Engineer: The starting design is a nanobody (VHH): QLQLVESGGGLVQAGGSLRLSCTASGSTYVMGWFRQGPGKEREFVAYIDVSGGSTYYADSVKGRFTISRDNAKNTLYLQMNSLKSEDTAVYYCAADEMLKGYPDVWGKGTRVTVSS

Its target is bacterial coproporphyrinogen III oxidase: MTHDFNILGEEEKIHIDDNLILYIIETLEWVDTFYFLKTREKRKGLNYYGNTYFEGDNVKKLKRILFYWKELFREARDKFEIASDFEIIKTYDLDKDKYIKQKLNKNEVIENLEKLISLCERAEKENKIIEHWGI

A model of the two together, with the target as the first chain:
Amino acid sequence: MTHDFNILGEEEKIHIDDNLILYIIETLEWVDTFYFLKTREKRKGLNYYGNTYFEGDNVKKLKRILFYWKELFREARDKFEIASDFEIIKTYDLDKDKYIKQKLNKNEVIENLEKLISLCERAEKENKIIEHWGI
Amino acid sequence: QLQLVESGGGLVQAGGSLRLSCTASGSTYVMGWFRQGPGKEREFVAYIDVSGGSTYYADSVKGRFTISRDNAKNTLYLQMNSLKSEDTAVYYCAADEMLKGYPDVWGKGTRVTVSS
Repeated sequence: MTHDFNILGEEEKIHIDDNLILYIIETLEWVDTFYFLKTREKRKGLNYYGNTYFEGDNVKKLKRILFYWKELFREARDKFEIASDFEIIKTYDLDKDKYIKQKLNKNEVIENLEKLISLCERAEKENKIIEHWGI
Repeated sequence: QLQLVESGGGLVQAGGSLRLSCTASGSTYVMGWFRQGPGKEREFVAYIDVSGGSTYYADSVKGRFTISRDNAKNTLYLQMNSLKSEDTAVYYCAADEMLKGYPDVWGKGTRVTVSS
């Protein structure tokens, strides 16, 4: 499962793993958003199952939050492999009769956050809206 | 703490039907089903709001699966029809206990196997 981000009206999307979104989602509540283009009613954070829109100073704030998460993830421990595994969410494994952590690749997380930060930078400079697609 | 217990999984032939249940230990606003197939990422299946009036389905299950709830019993259902081998997975019930707009409580899952 991924969450997708694009500049409104453009087709190119940045795909962010749902496990990464869930890990940071509480910090995204700090950003003013709206869920519907027609009404533009003020909301906060992501619409997990639907669309979210970021505009103006809130694109800049989103960018800053993502940047600090990216820098924090650089400090994440390398797990067993050189590429580093990053554990964020537990699921129950019926075959093992225990909870296991979900793994994310550290380098992929950082790379995808860099892509999304760059998208936010362009939207900020061009005074455009960031569109988010929930799962 | 809210607890979710799934039941109703099992072995079924392709084209068959199965009904999953999820009993919650208390009331919650949004409940849904997720699944994880062998060697696959966990994926969204369906969710339903507290009123039962707003339902959402993944494209892969639209027209074949029906989500419903019985608030008097704190029970969520997934009616699965026209089952395919691709529907083989562990099915997880999830809920939004803290009203945050995303799932924060998960059941242990129930296994569904669709044989050819």

How does the binder sit?

Analyst: Every structure and outcome here is computed, and none is measured. Numbering is sequential along each chain, with no antibody scheme.

Binder Phe44 and Tyr47 lie against target Tyr49, while binder Phe34 and Phe44 meet target Ile135. Binder Tyr102 and Pro103 rest on target Tyr48, and Tyr102 also reaches the target's helical Leu22, Ile25 and Glu26. Salt bridges join binder Arg42, Lys100 and Arg111 to target Asp18, Glu26 and Asp95, respectively.

Engineer: Each round makes swaps in the best binder so far, the template. What does Thr28→Ser + Tyr47→His do?

Analyst: Thr28 has no steady target contact, while Tyr47 leans on target Tyr49. The variant is a far poorer predicted binder, with no reliable pose. Shrinking the ring at 47 may cost packing, but this round cannot separate the swaps.

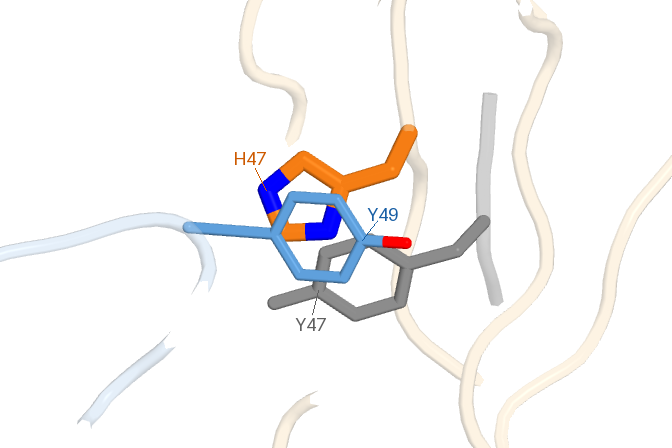
Tyr47→His beside target Tyr49, with the old side chain gray, the new one orange and target residues blue. Dashes in these pictures mark polar contacts in a single prediction; some don't hold up in repeat predictions, and the text doesn't count them.

Engineer: What about Pro103→Tyr?

Analyst: Pro103 sits against target Tyr48. Predicted affinity is much lower, and the binder cannot be placed with confidence. Proline restricts the backbone, so replacing it may unsettle the binder's loop.

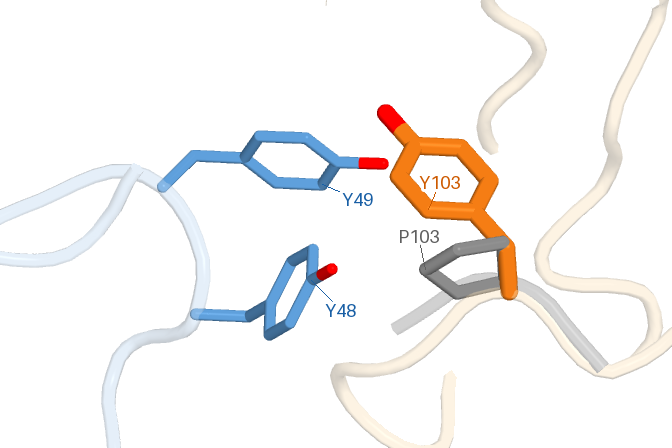
Pro103→Tyr laid onto the template's pose, with target Tyr48 and Tyr49.

Engineer: And Tyr47→Ile + Lys100→Asn?

Analyst: Tyr47 contacts target Tyr49, and Lys100 pairs with target Glu26. This variant is far inferior by the score and has no dependable pose. Losing the aromatic ring, the positive charge or both could be responsible.

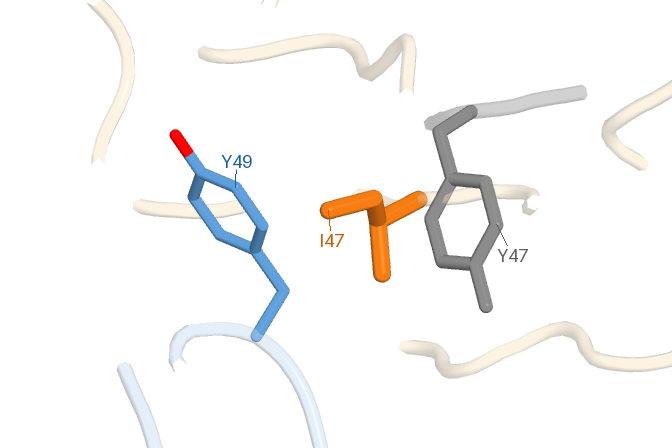
Tyr47→Ile beside target Tyr49.

Engineer: How does Val30→Pro fare?

Analyst: Val30 makes no lasting contact with the target. Predicted affinity is much higher, and this becomes the template. Pro30 makes no lasting contact either, and binder Arg42 loses its salt bridge to target Asp18, so the contacts don't explain the gain. Proline may steady the binder's own conformation.

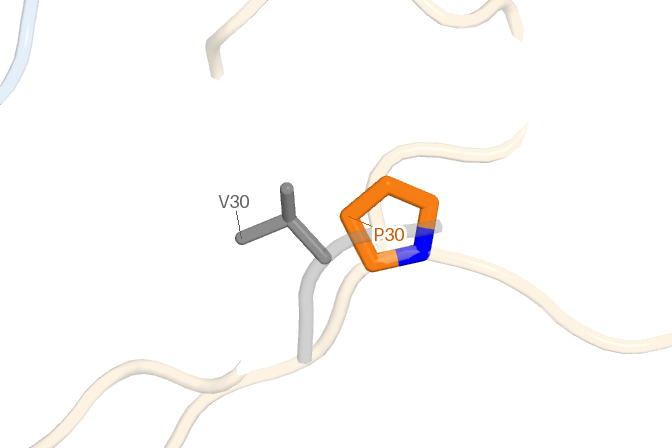
Val30→Pro, with no target residue near enough to draw.

Engineer: What happens with Gly101→Leu?

Analyst: Gly101 only grazes target Tyr48 and Tyr49. The result is a much poorer predicted binder whose placement is uncertain. Glycine allows backbone angles that other residues resist, and this loop may need them.

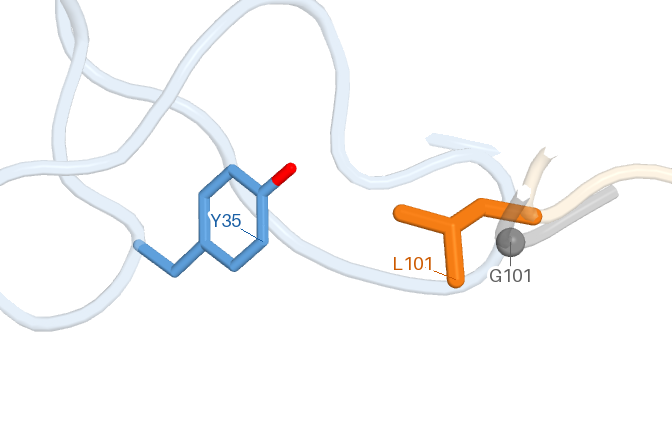
Gly101→Leu with target Tyr35.

Engineer: And Pro103→Gly?

Analyst: The proline rests on target Tyr48. Without it, the design is far inferior by the score, and no trustworthy pose emerges. Glycine removes both the ring's packing surface and its rigidity, and either might matter.

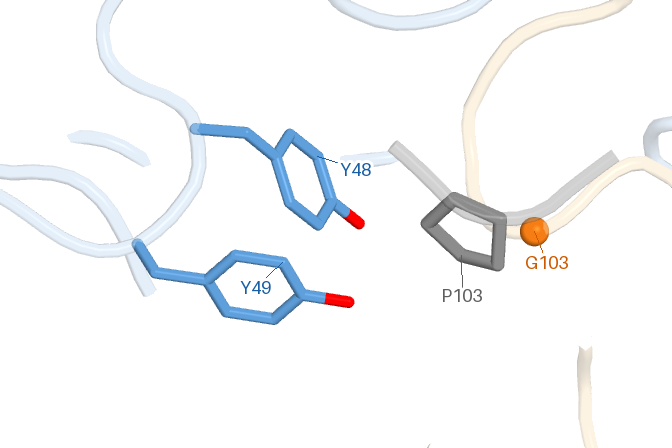
Pro103→Gly overlaid on the template's pose, with target Tyr48 and Tyr49.

Engineer: What does Gly101→Tyr give?

Analyst: Gly101 brushes target Tyr48 and Tyr49. Predicted affinity is lower. The tyrosine only brushes the same pair, so it apparently sacrifices glycine's freedom without adding useful packing. It costs less than the smaller leucine, so bulk alone is an unlikely explanation.

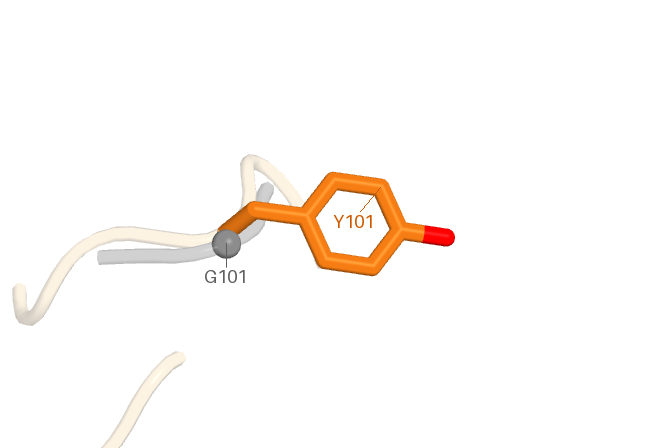
Gly101→Tyr, with no target residue close enough to show.

Engineer: How about Pro103→Ala?

Analyst: This replaces the ring lying against target Tyr48. The variant is a far poorer predicted binder, without a reliable pose. A small nonpolar side chain seems unable to supply proline's shape or backbone restraint.

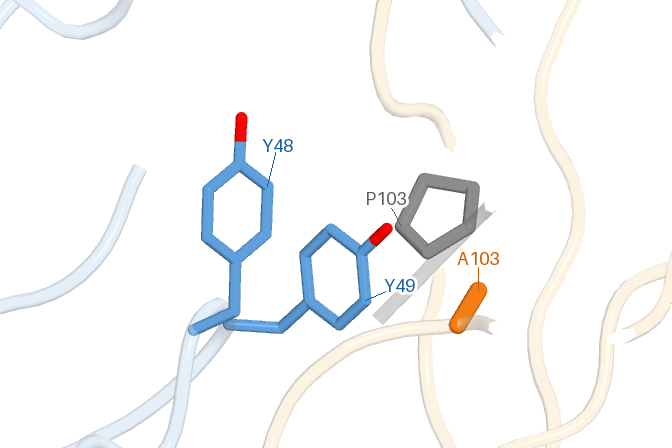
Pro103→Ala with target Tyr48 and Tyr49.

Engineer: What comes of Tyr47→His + Tyr56→His?

Analyst: Tyr47 presses against target Tyr49, which Tyr56 hardly reaches. The pair is superior by the score and joins Pro30 in the template. His47 keeps the packing, while His56 settles against target Tyr49 and hydrogen-bonds to the backbone of target Tyr49 and Ile135.

Histidine's compact ring can donate and accept hydrogen bonds, which plausibly suits exposed loop backbone, though neither swap is tested alone. His47 also appears in the first round, so its effect may depend on the surrounding sequence.

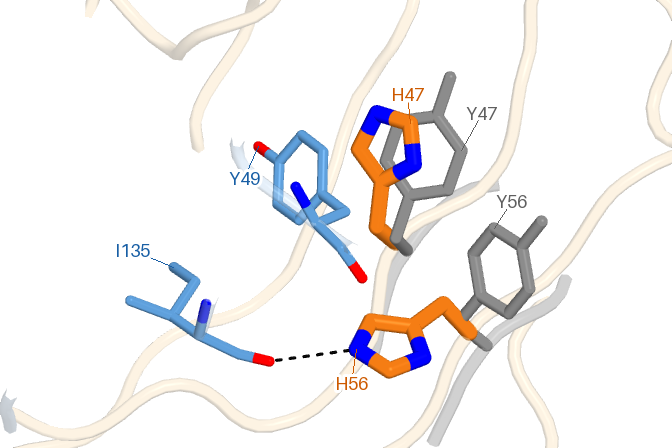
Tyr47→His + Tyr56→His with target Tyr49 and Ile135.

Engineer: And His47→Phe + Gly101→Phe?

Analyst: His47 lies on target Tyr49, and Gly101 skims target Tyr48 and Tyr49. Predicted affinity is far lower. Phe47 still meets target Tyr49, while Phe101 makes only glancing contact with target Leu46, Tyr48 and Tyr49. The other swaps at 101 make losing glycine the likelier cause, but Phe47 may contribute.

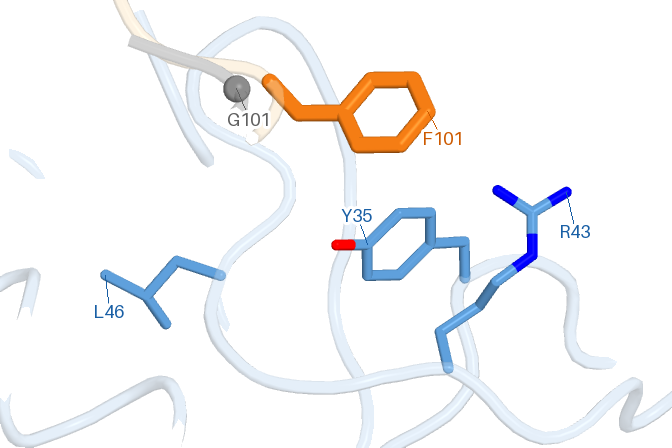
Gly101→Phe with target Tyr35, Arg43 and Leu46.

Engineer: What does Thr28→Ser do by itself?

Analyst: Thr28 has no consistent partner on the target. The variant is about level by the score, and the template stays. Ser28 finds no partner either, so threonine's methyl group looks dispensable. That casts suspicion on His47 in the first round, although the template differs.

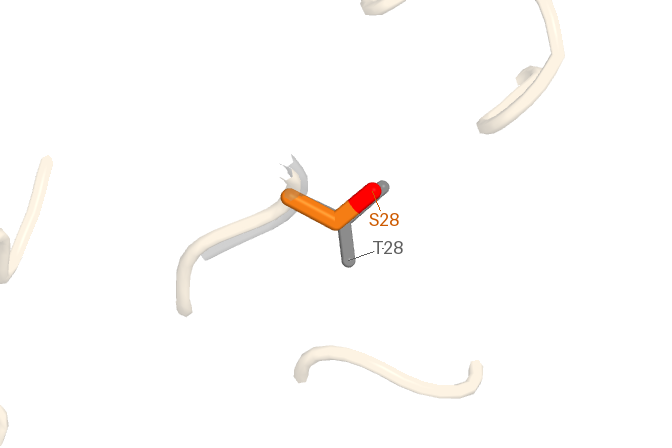
Thr28→Ser, with no target residue within drawing range.

Engineer: How does Tyr102→Trp compare?

Analyst: In this template, Tyr102 nestles against target Leu22, Ile25, Tyr48 and Ile88 and hydrogen-bonds to target Glu26. Predicted affinity is essentially unchanged, so tyrosine stays. Trp102 lies against target Leu22, Ile25, Glu26, Glu29 and Tyr48. Its broader ring may make up for the lost hydrogen bond and the lost contact with target Ile88.

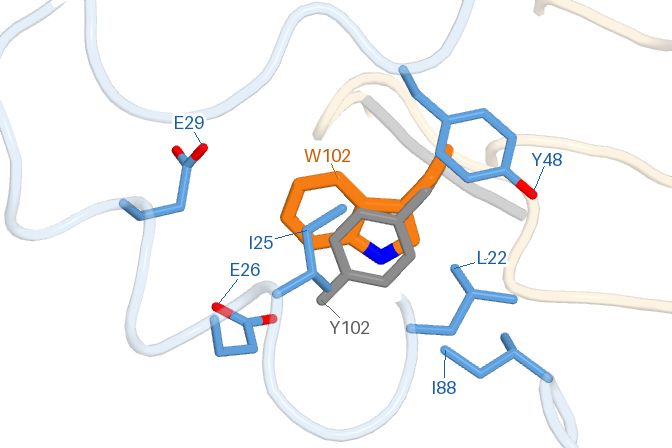
Tyr102→Trp among target Leu22, Ile25, Glu26, Glu29, Tyr48 and Ile88.

Engineer: And Met98→Trp?

Analyst: Met98 doesn't steadily engage the target. The variant is a comparable predicted binder and isn't carried forward. Trp98 gains no steady contact, so its extra surface probably goes unused.

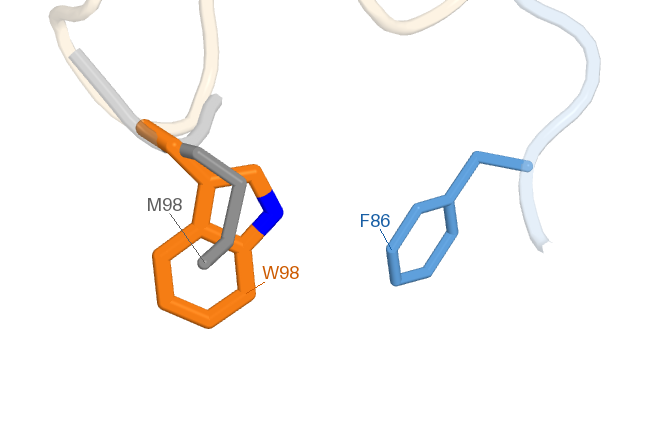
Met98→Trp with target Phe86.

Engineer: What about Pro103→Thr?

Analyst: Pro103 still sits on target Tyr48. By the score, the variant is far inferior, and its pose is unresolved. Threonine fares like tyrosine, glycine and alanine, which suggests a need for proline's ring itself.

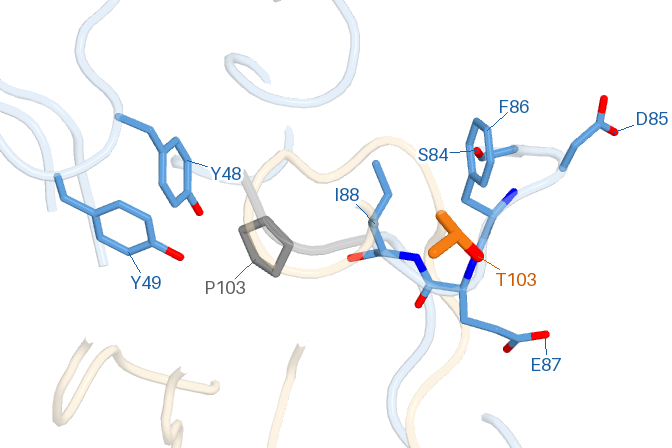
Pro103→Thr laid onto the template's pose, with target Tyr48, Tyr49 and Ser84 through Ile88.

Engineer: What happens with Lys100→His + Asp104→Met?

Analyst: Lys100 forms a salt bridge with target Glu26, and Asp104 lightly touches target Glu87 and Ile88. This is a poorer predicted binder. His100 scarcely reaches target Glu26, and Met104 has no stable contact. Histidine is shorter than lysine and mostly uncharged, so the lost salt bridge is a plausible cause, though the swaps aren't separated.

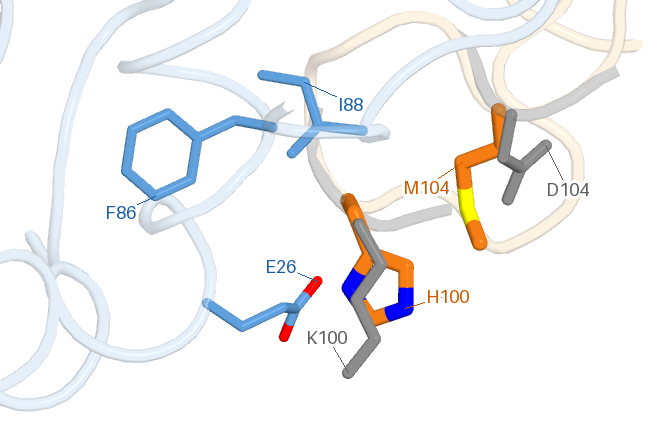
Lys100→His + Asp104→Met with target Glu26, Phe86 and Ile88.

Engineer: Which design ranks highest overall?

Analyst: The one carrying Val30→Pro + Tyr47→His + Tyr56→His: QLQLVESGGGLVQAGGSLRLSCTASGSTYPMGWFRQGPGKEREFVAHIDVSGGSTHYADSVKGRFTISRDNAKNTLYLQMNSLKSEDTAVYYCAADEMLKGYPDVWGKGTRVTVSS

It is a far better predicted binder than the start, and its interface is modelled with moderate confidence.

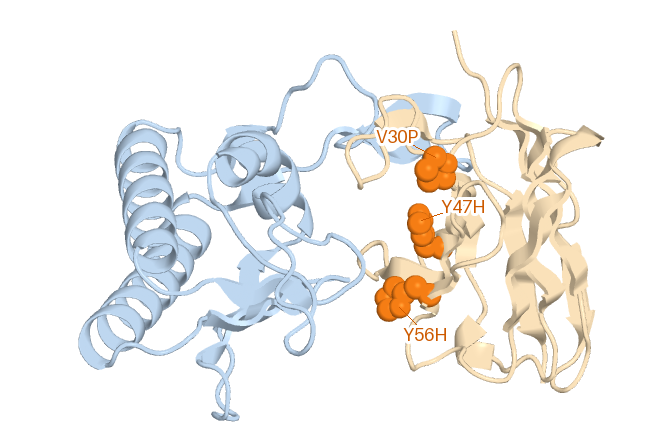
The whole final complex, with the target pale blue, the binder pale orange and the side chains that differ from the start as orange spheres.

Engineer: What does this target want from a binder?

Analyst: The predictions favor rings against the target's loops. Binder Phe44, His47 and His56 gather around target Tyr49, with His56 also bonding to backbone, and binder Phe34 covers target Met1 and Ile135. At the target's helix, they favor a large aromatic at binder 102, either tyrosine or tryptophan, and probably a long, positive side chain at binder 100 facing target Glu26.

Other modelled contacts go untested. Binder Tyr92 and Lys108 meet target Tyr92, binder Trp106 lies on target Glu87 and Ile88, and binder Val90 touches target Leu94. Binder Arg42 hydrogen-bonds to target Ile88 and Thr91, and binder Arg111 pairs with target Asp95.

The binder's backbone shape seems to matter too, since the predictions favor Pro30, Gly101 and Pro103. They argue against replacing Gly101 or Pro103, suggest caution over changing Tyr47 without Pro30 and His56, and show no benefit from serine at 28 or added bulk at 98.